# Interface replacements in a nanobody designed against a plasmid stabilization protein

The target is a bacterial plasmid stabilization protein.

Target sequence: MGRGSATAPGGIPRGPRPRSSGGRSTRESGTTFPVIPITYHEAAETELLNEIGYLELRAPGLGRRFYVEVRRAERLIAQFPESAEEIRPGIRKRILRKFRYSLIYSREADSVLILAVAHHSRRPEYWVGRVRNNDKETKGGA

Starting nanobody, numbered sequentially along its chain: DVQLVESGGGLVQPGGSLRLSCAASESISKNKDIAWYRQGPGEQRELVAVITSRGRTNYADSVKGRFTISRDNAKNMVYLLMSNLRPEDTAVYYCNRLFWEPWGQGTQVTVSS

The two are predicted to dock like this:
Amino acid sequence: MGRGSATAPGGIPRGPRPRSSGGRSTRESGTTFPVIPITYHEAAETELLNEIGYLELRAPGLGRRFYVEVRRAERLIAQFPESAEEIRPGIRKRILRKFRYSLIYSREADSVLILAVAHHSRRPEYWVGRVRNNDKETKGGA
Amino acid sequence: DVQLVESGGGLVQPGGSLRLSCAASESISKNKDIAWYRQGPGEQRELVAVITSRGRTNYADSVKGRFTISRDNAKNMVYLLMSNLRPEDTAVYYCNRLFWEPWGQGTQVTVSS
């Protein structure tokens, strides 16, 4: 009597399943490698919160799904900071899945700075004024 | 797992003020965005206010200008100051990390009409 066994749906991947690529793990003495942290320009963080609120108002749970997608994009940026399209020298755009938004970011010395959470209908490069770190002068005097 | 416990609810007259408190069982200073939600009788729970780990705030339109969210990381506290309260603000108020579960018991706010 071969009916499909009552299967607990097992084995659903909980994430990618990379194969271990070999046993040559040197514990680099940096027991901690620097992990590229994600930081937010204040205006970009305000945009994130505003869009969460707007989307949640349109439909319960929509803001939550947006927040999850933003956090997923942040992890991809942290892991692969140079994989997204470069739109200006040192500035990249990562398009979110399933939402008409992009994260605009720059690679800083110790971090990634999110410059904008940009809806695709906004004027292109409206965030340019947020790139003040490019104005840093060298140490003054001497 | 941060546990968050709400307090400070009560009965208040329309136009009155009330401050809700949210005590965290451990530090909320790093990477923890905290939110207040509310659920009125027969209604779905709604997001009322958010404060990020960096102190950026956002509010639902229905409470903007009347409610203020703040945090004190040294005390592991988040507050919701409610002013100019209206009968429609009557609800159980919940404090949690933004979009996390499970929910605490909440604190009842009743604005007498």

All structures and outcomes described here are computed predictions, and none is measured.

## CDR2 and binder position 98

The first candidate combines T52V, T57I and L98R, and with these present the binder's hold is predicted to loosen greatly. In the starting design, binder T52 hydrogen-bonds to target E45 and rests against L49, binder T57 grazes L49, and binder L98 lies against target Y67. Valine removes a hydroxyl and arginine brings charge to a nonpolar contact, but no reliable pose emerges to show whether either matters.

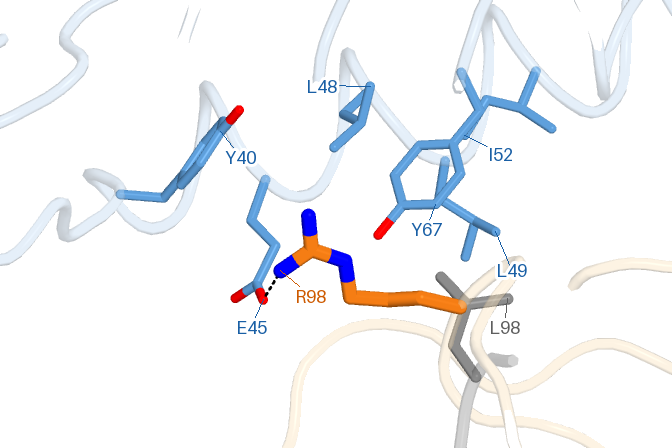
L98R near target L48, I52 and Y67, with the old side chain gray, the new one orange and target residues blue. These views use one predicted model apiece and draw its polar contacts as dashes; the text goes by what most predictions agree on, which may be fewer bonds.

Following N58R and L98Y, the nanobody is predicted to bind far more weakly. Binder N58 originally touches target L49 and hydrogen-bonds to N50. Both new side chains are larger, but their contacts cannot be placed with confidence.

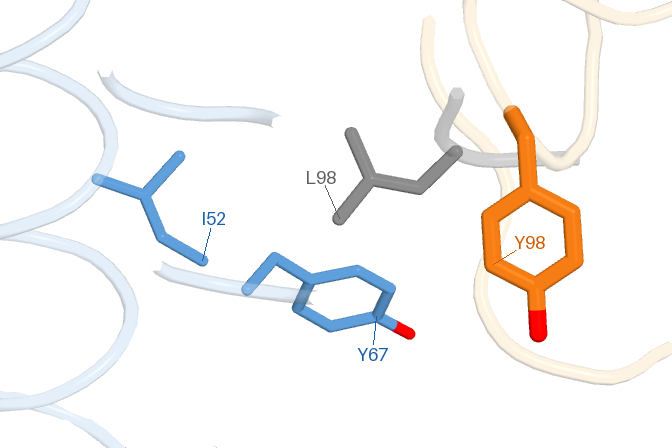
L98Y, laid onto the earlier pose, with target I52 and Y67.

With R56Y and T57Y in place, the expected binding is much worse. Binder R56 originally stretches across target E42, E45, T46 and L49. Adjacent aromatic rings may fit this helix poorly, although no dependable pose supports that inference.

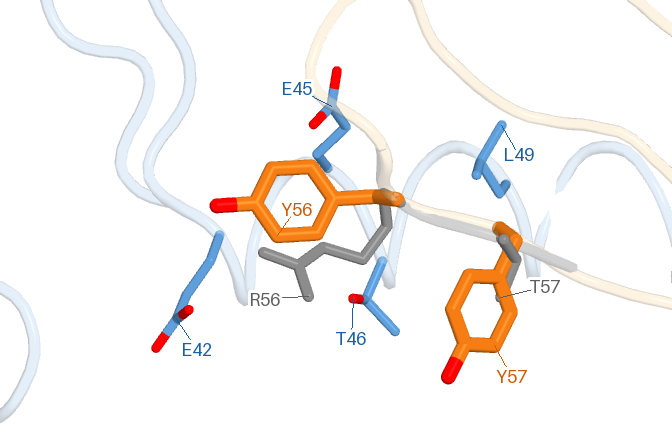
R56Y and T57Y, laid onto the earlier pose, with target E42, E45, T46 and L49.

Carrying R56H, N58S and L98Y, the binder forms a far weaker predicted interaction. Each replacement alters an existing contact, and the modelled placement is too uncertain to separate their effects. The starting sequence remains the working design.

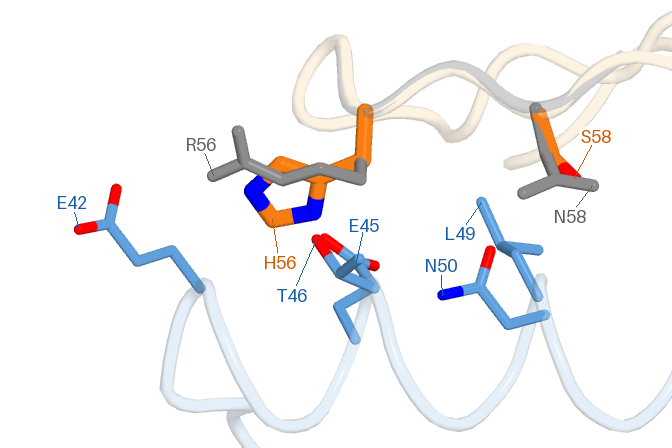
R56H and N58S, laid onto the earlier pose, with target E45, L49 and N50.

In the case of T52S and R56T, predicted binding improves. Binder S52 keeps the hydrogen bond to target E45 while shedding threonine's packing. Binder T56 gives up target E42, still touches E45, T46 and L49, and adds a hydrogen bond to E45. The pose shifts, bringing binder F99 against target E56. Short hydroxyl side chains plausibly suit the E45 carboxylate, and both replacements enter the working design.

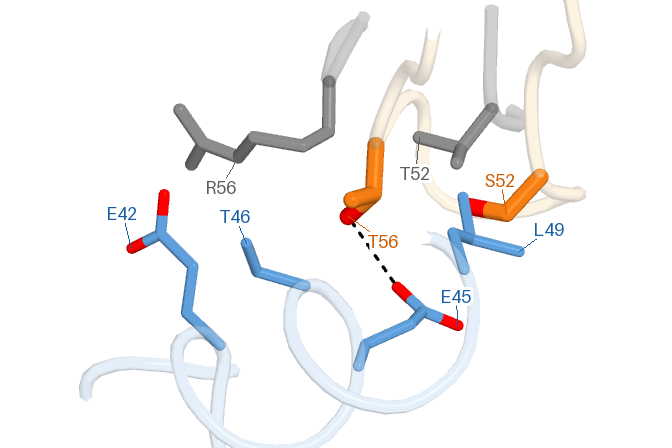
R56T and T52S with target E42, E45, T46 and L49.

## The surface from target E45 to Y67

As a result of S53F, R54Y and E101I, predicted affinity decreases sharply. Binder R54 lies against target E45, whereas tyrosine only brushes target E45 and R19 in a shifted pose. Binder positions 53 and 101 make no lasting contact before or after. Losing a positive charge beside an acidic surface is one possible cause.

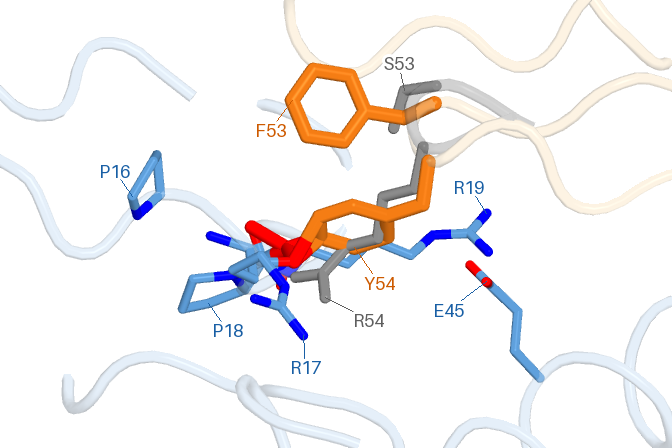
R54Y and S53F near target R19 and E45, with the old binder laid onto the new pose.

Provided S29P, D33Y and W100S are present, the binder's hold is predicted to tighten greatly. Binder D33 hydrogen-bonds to target Y67 and forms a salt bridge with R71. Tyrosine trades these for packing against target E45, L48, L49 and Y67, and binder R54 reaches target E42 as the pose shifts. Covering the leucines with a ring may be worth more than the polar contacts. Binder positions 29 and 100 have no steady contact in either form, but could affect loop shape. All three replacements are carried forward.

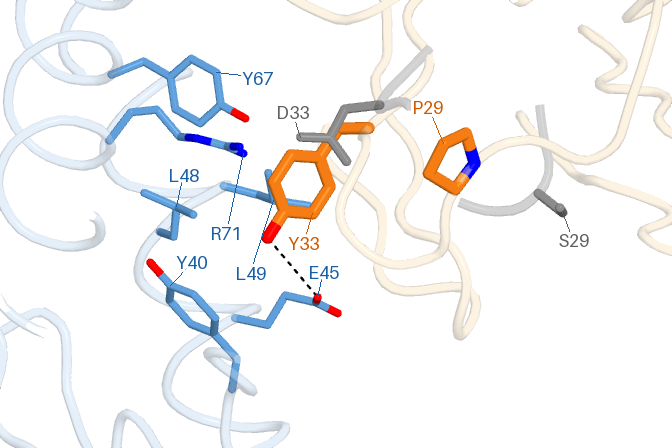
D33Y and S29P with target E45, L48, L49, Y67 and R71.

Following Y33R, V50L and R54G, the nanobody is expected to bind far more weakly. Binder R33 pairs with target E45 and hydrogen-bonds to Y67, but loses the ring's packing and approaches the like-charged target R71. Binder G54 forfeits arginine's salt bridge to target E45 and its hydrogen bond to the Y40 backbone. Binder L50 touches target L49 as valine does, while binder S52 and T56 lose their hydrogen bonds. The new salt bridge seems a poor substitute for this network.

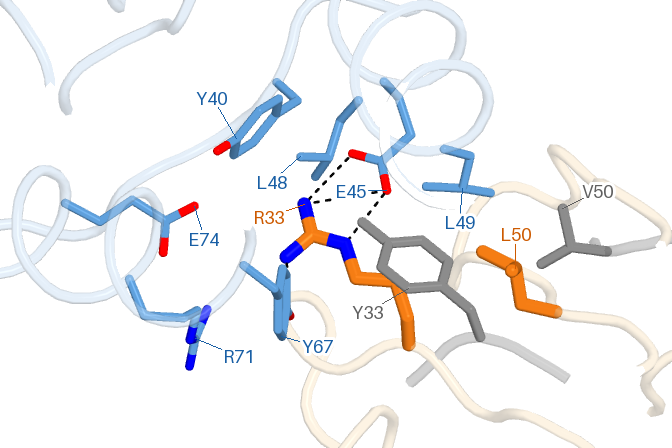
Y33R and V50L with target E45, L49, Y67 and R71.

With N31P, T56L and F99K in place, the nanobody is predicted to bind worse. Binder F99 nestles among target I52, E56, G63, R64 and Y67, whereas lysine retains only Y67 and lies near the positive R71. Proline, which lacks an amide hydrogen, loses the backbone bond from binder position 31 to target R71, and binder L56 cannot hydrogen-bond to target E45 through its side chain. The shifted pose adds contacts from binder Q44 and L47 to target P60 and E56, respectively, apparently without compensating.

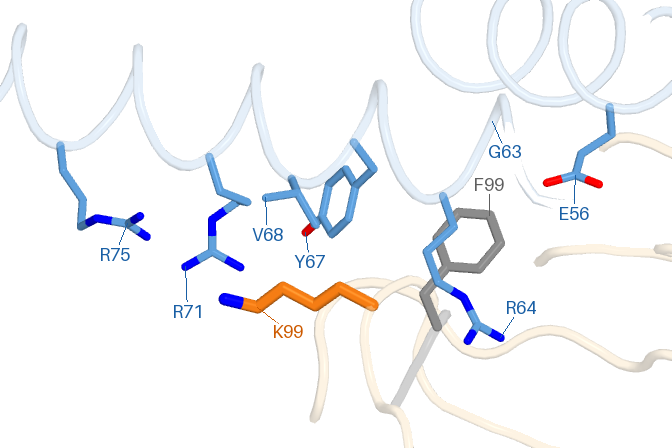
F99K with target E56, R64, Y67 and R71.

Carrying S52N, T56A and N58T, the binder forms a far weaker computed interaction than the working design. Binder N52 still hydrogen-bonds to target E45, but A56 loses its own bond there and only skims target T46 and L49. Binder T58 keeps target L49 without bonding to N50. Although the shifted pose brings binder D61 against target L57, the lost polar contacts probably matter more.

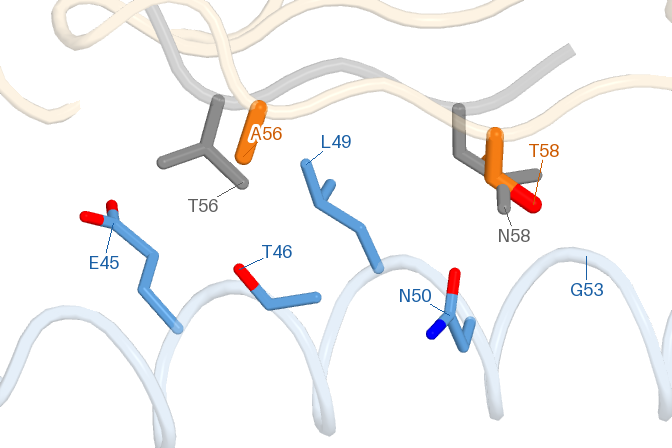
N58T and T56A with target E45, T46, L49 and N50.

As for E26L, Y33R and S52G, predicted binding suffers. Binder R33 pairs with target E45, bonds to Y67 and touches L48, but leaves L49. Binder G52 loses serine's hydrogen bond, R54 loses its salt bridge, and position 26 stays out of contact. New hydrogen bonds from binder S53 and the R54 backbone to target E45 may soften the cost.

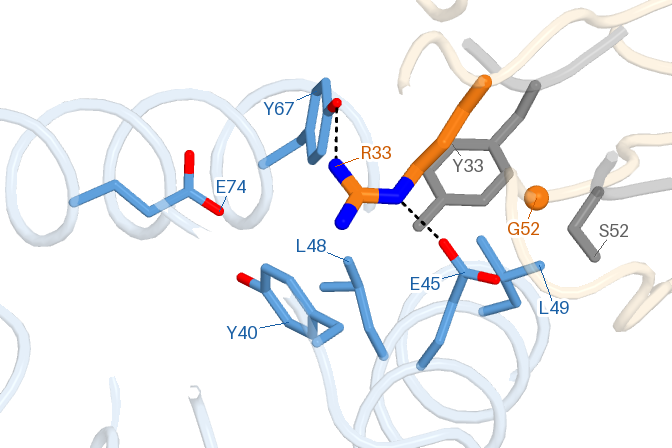
Y33R and S52G with target E45, L48, L49 and Y67.

## CDR3 and the pocket beside target I52

As a result of R54D and F99W, computed affinity decreases steeply. Binder D54 loses arginine's contacts with target Y40, E42 and E45 and merely grazes T46, plausibly repelled by the glutamates. Binder W99 keeps phenylalanine's partners except target E56. The nanobody adopts a different pose, and the effects of charge reversal and a larger ring cannot be separated.

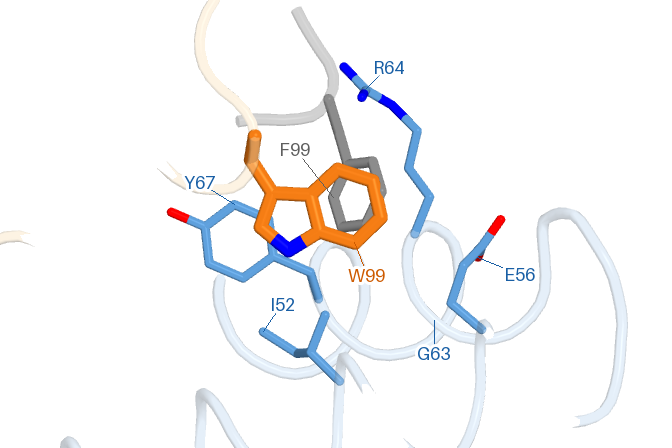
F99W with target I52, E56, G63, R64 and Y67.

When N58G, L98I and F99L are present, the binder's hold is expected to loosen greatly. Binder G58 loses the hydrogen bond to target N50. Binder I98 keeps target Y67 and gains I52, but binder L99 retains only Y67. The pose shifts, and binder S52 and R54 no longer pack against target E45. Leucine may fill the pocket less fully than a flat aromatic ring.

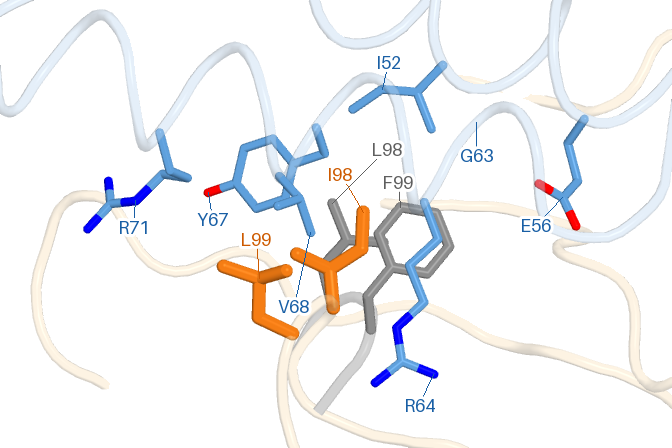
F99L and L98I with target I52, R64 and Y67.

Following T57G and F99L, modelled binding is far weaker. Here binder L99 keeps target I52, E56 and R64 but loses G63 and Y67, again suggesting that leucine cannot span the pocket. Binder G57 gives up faint contact with target L49 and N50 and may make CDR2 more flexible. Packing against target E42 and E45 also thins as the pose moves.

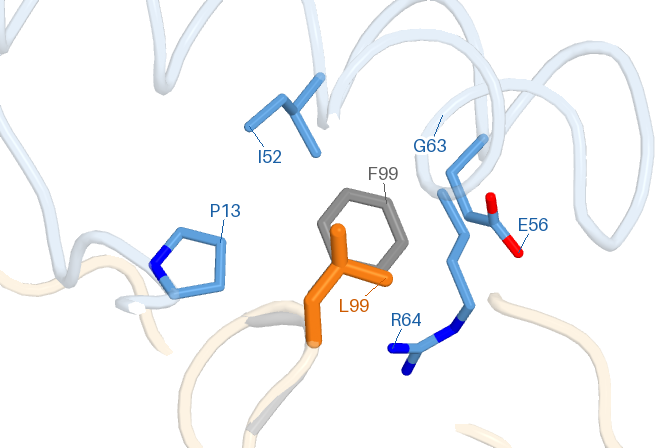
F99L near target I52, E56, G63 and R64, with the old binder laid onto the new pose.

## The edges near target R71 and N50

With N31D, K32E and S53Y in place, the nanobody is predicted to bind better. Binder K32 places a positive charge near target R71, whereas glutamate makes only glancing contact with it, suggesting relief of repulsion without a new salt bridge. Binder D31 preserves the backbone hydrogen bond to R71, and binder position 53 still has no steady partner. The pose shifts, and all three replacements join the working design, their separate contributions unresolved.

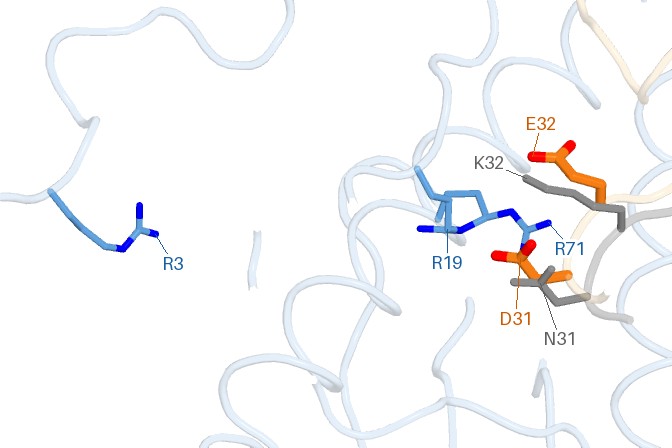
N31D and K32E with target R3, R19 and R71.

Carrying R54T, N58F and F99Y, the binder forms a weaker predicted interaction than this working design. Binder T54 hydrogen-bonds to target E45 but loses the salt bridge and the contacts with Y40 and E42. Binder F58 lies across target L49, N50 and G53 without asparagine's hydrogen bond. Binder Y99 adds hydrogen bonds to target E56 and R64, and binder Y33 adds one to E45 in the shifted pose. These gains apparently fall short of the losses.

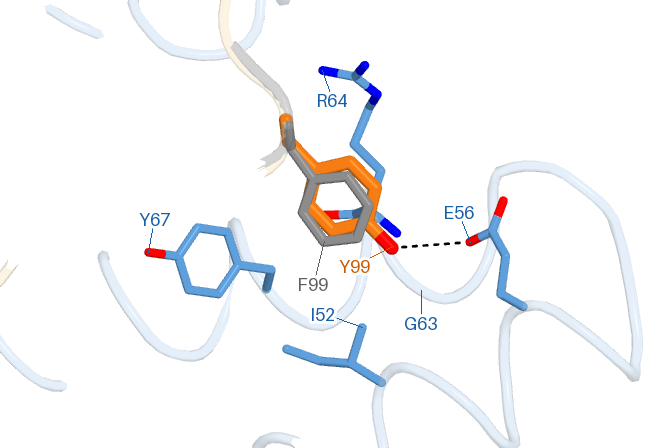
F99Y near target E56, R64 and Y67, with the old binder laid onto the new pose.

In the case of D31S, R54T and N58R, predicted binding suffers. Binder S31 keeps the backbone bond to target R71 but drops a negative charge. Binder R58 exchanges the bond to target N50 for one to the L49 backbone and reaches G53. The pose shifts, and binder T54 and Y33 again hydrogen-bond to target E45. Loss of the long, charged R54 is a plausible cause, although no candidate isolates it.

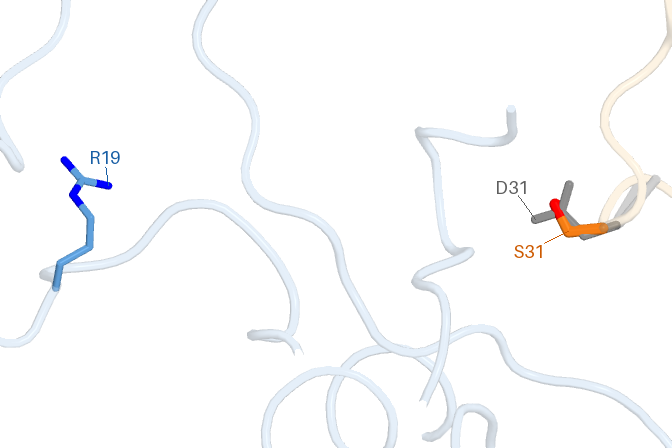
D31S with target R19.

## The interface as a whole

The best design overall carries S29P, N31D, K32E, D33Y, T52S, S53Y, R56T and W100S. Its interface is confidently modelled, and its predicted binding is far better than that of the start.

Final sequence: DVQLVESGGGLVQPGGSLRLSCAASESIPKDEYIAWYRQGPGEQRELVAVISYRGTTNYADSVKGRFTISRDNAKNMVYLLMSNLRPEDTAVYYCNRLFSEPWGQGTQVTVSS

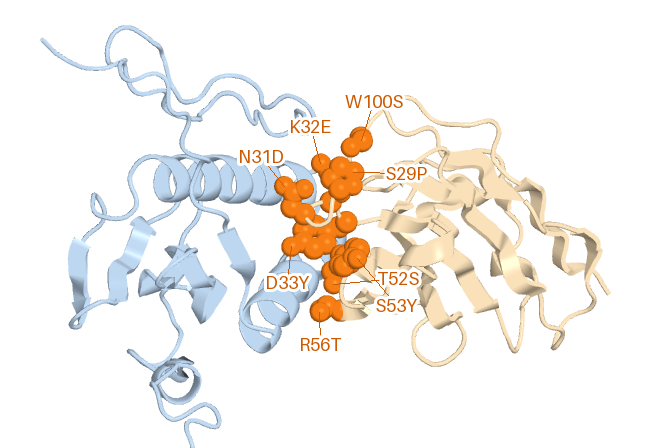
The final complex, with the target pale blue, the binder pale orange and side chains that differ from the start as orange spheres.

The predictions favor a binder that surrounds target E45 with hydrogen-bond donors: small hydroxyl side chains at binder positions 52 and 56, and arginine at 54, which supplies a salt bridge and reaches the target Y40 backbone. They also favor aromatic packing, with binder Y33 over target L48, L49 and Y67, and binder F99 spanning the pocket from target I52 to Y67. Binder V50 and L98 add nonpolar support, binder N58 bonds to target N50, and acidic residues at binder positions 31 and 32 appear to suit the vicinity of target R71.

Because the replacements come in groups, each preference is an inference. On that footing, the predictions disfavor positive charge near target R71, replacing binder R54 or N58, removing the hydroxyls at binder positions 52 and 56, and giving up the aromatic ring at binder position 33 or 99.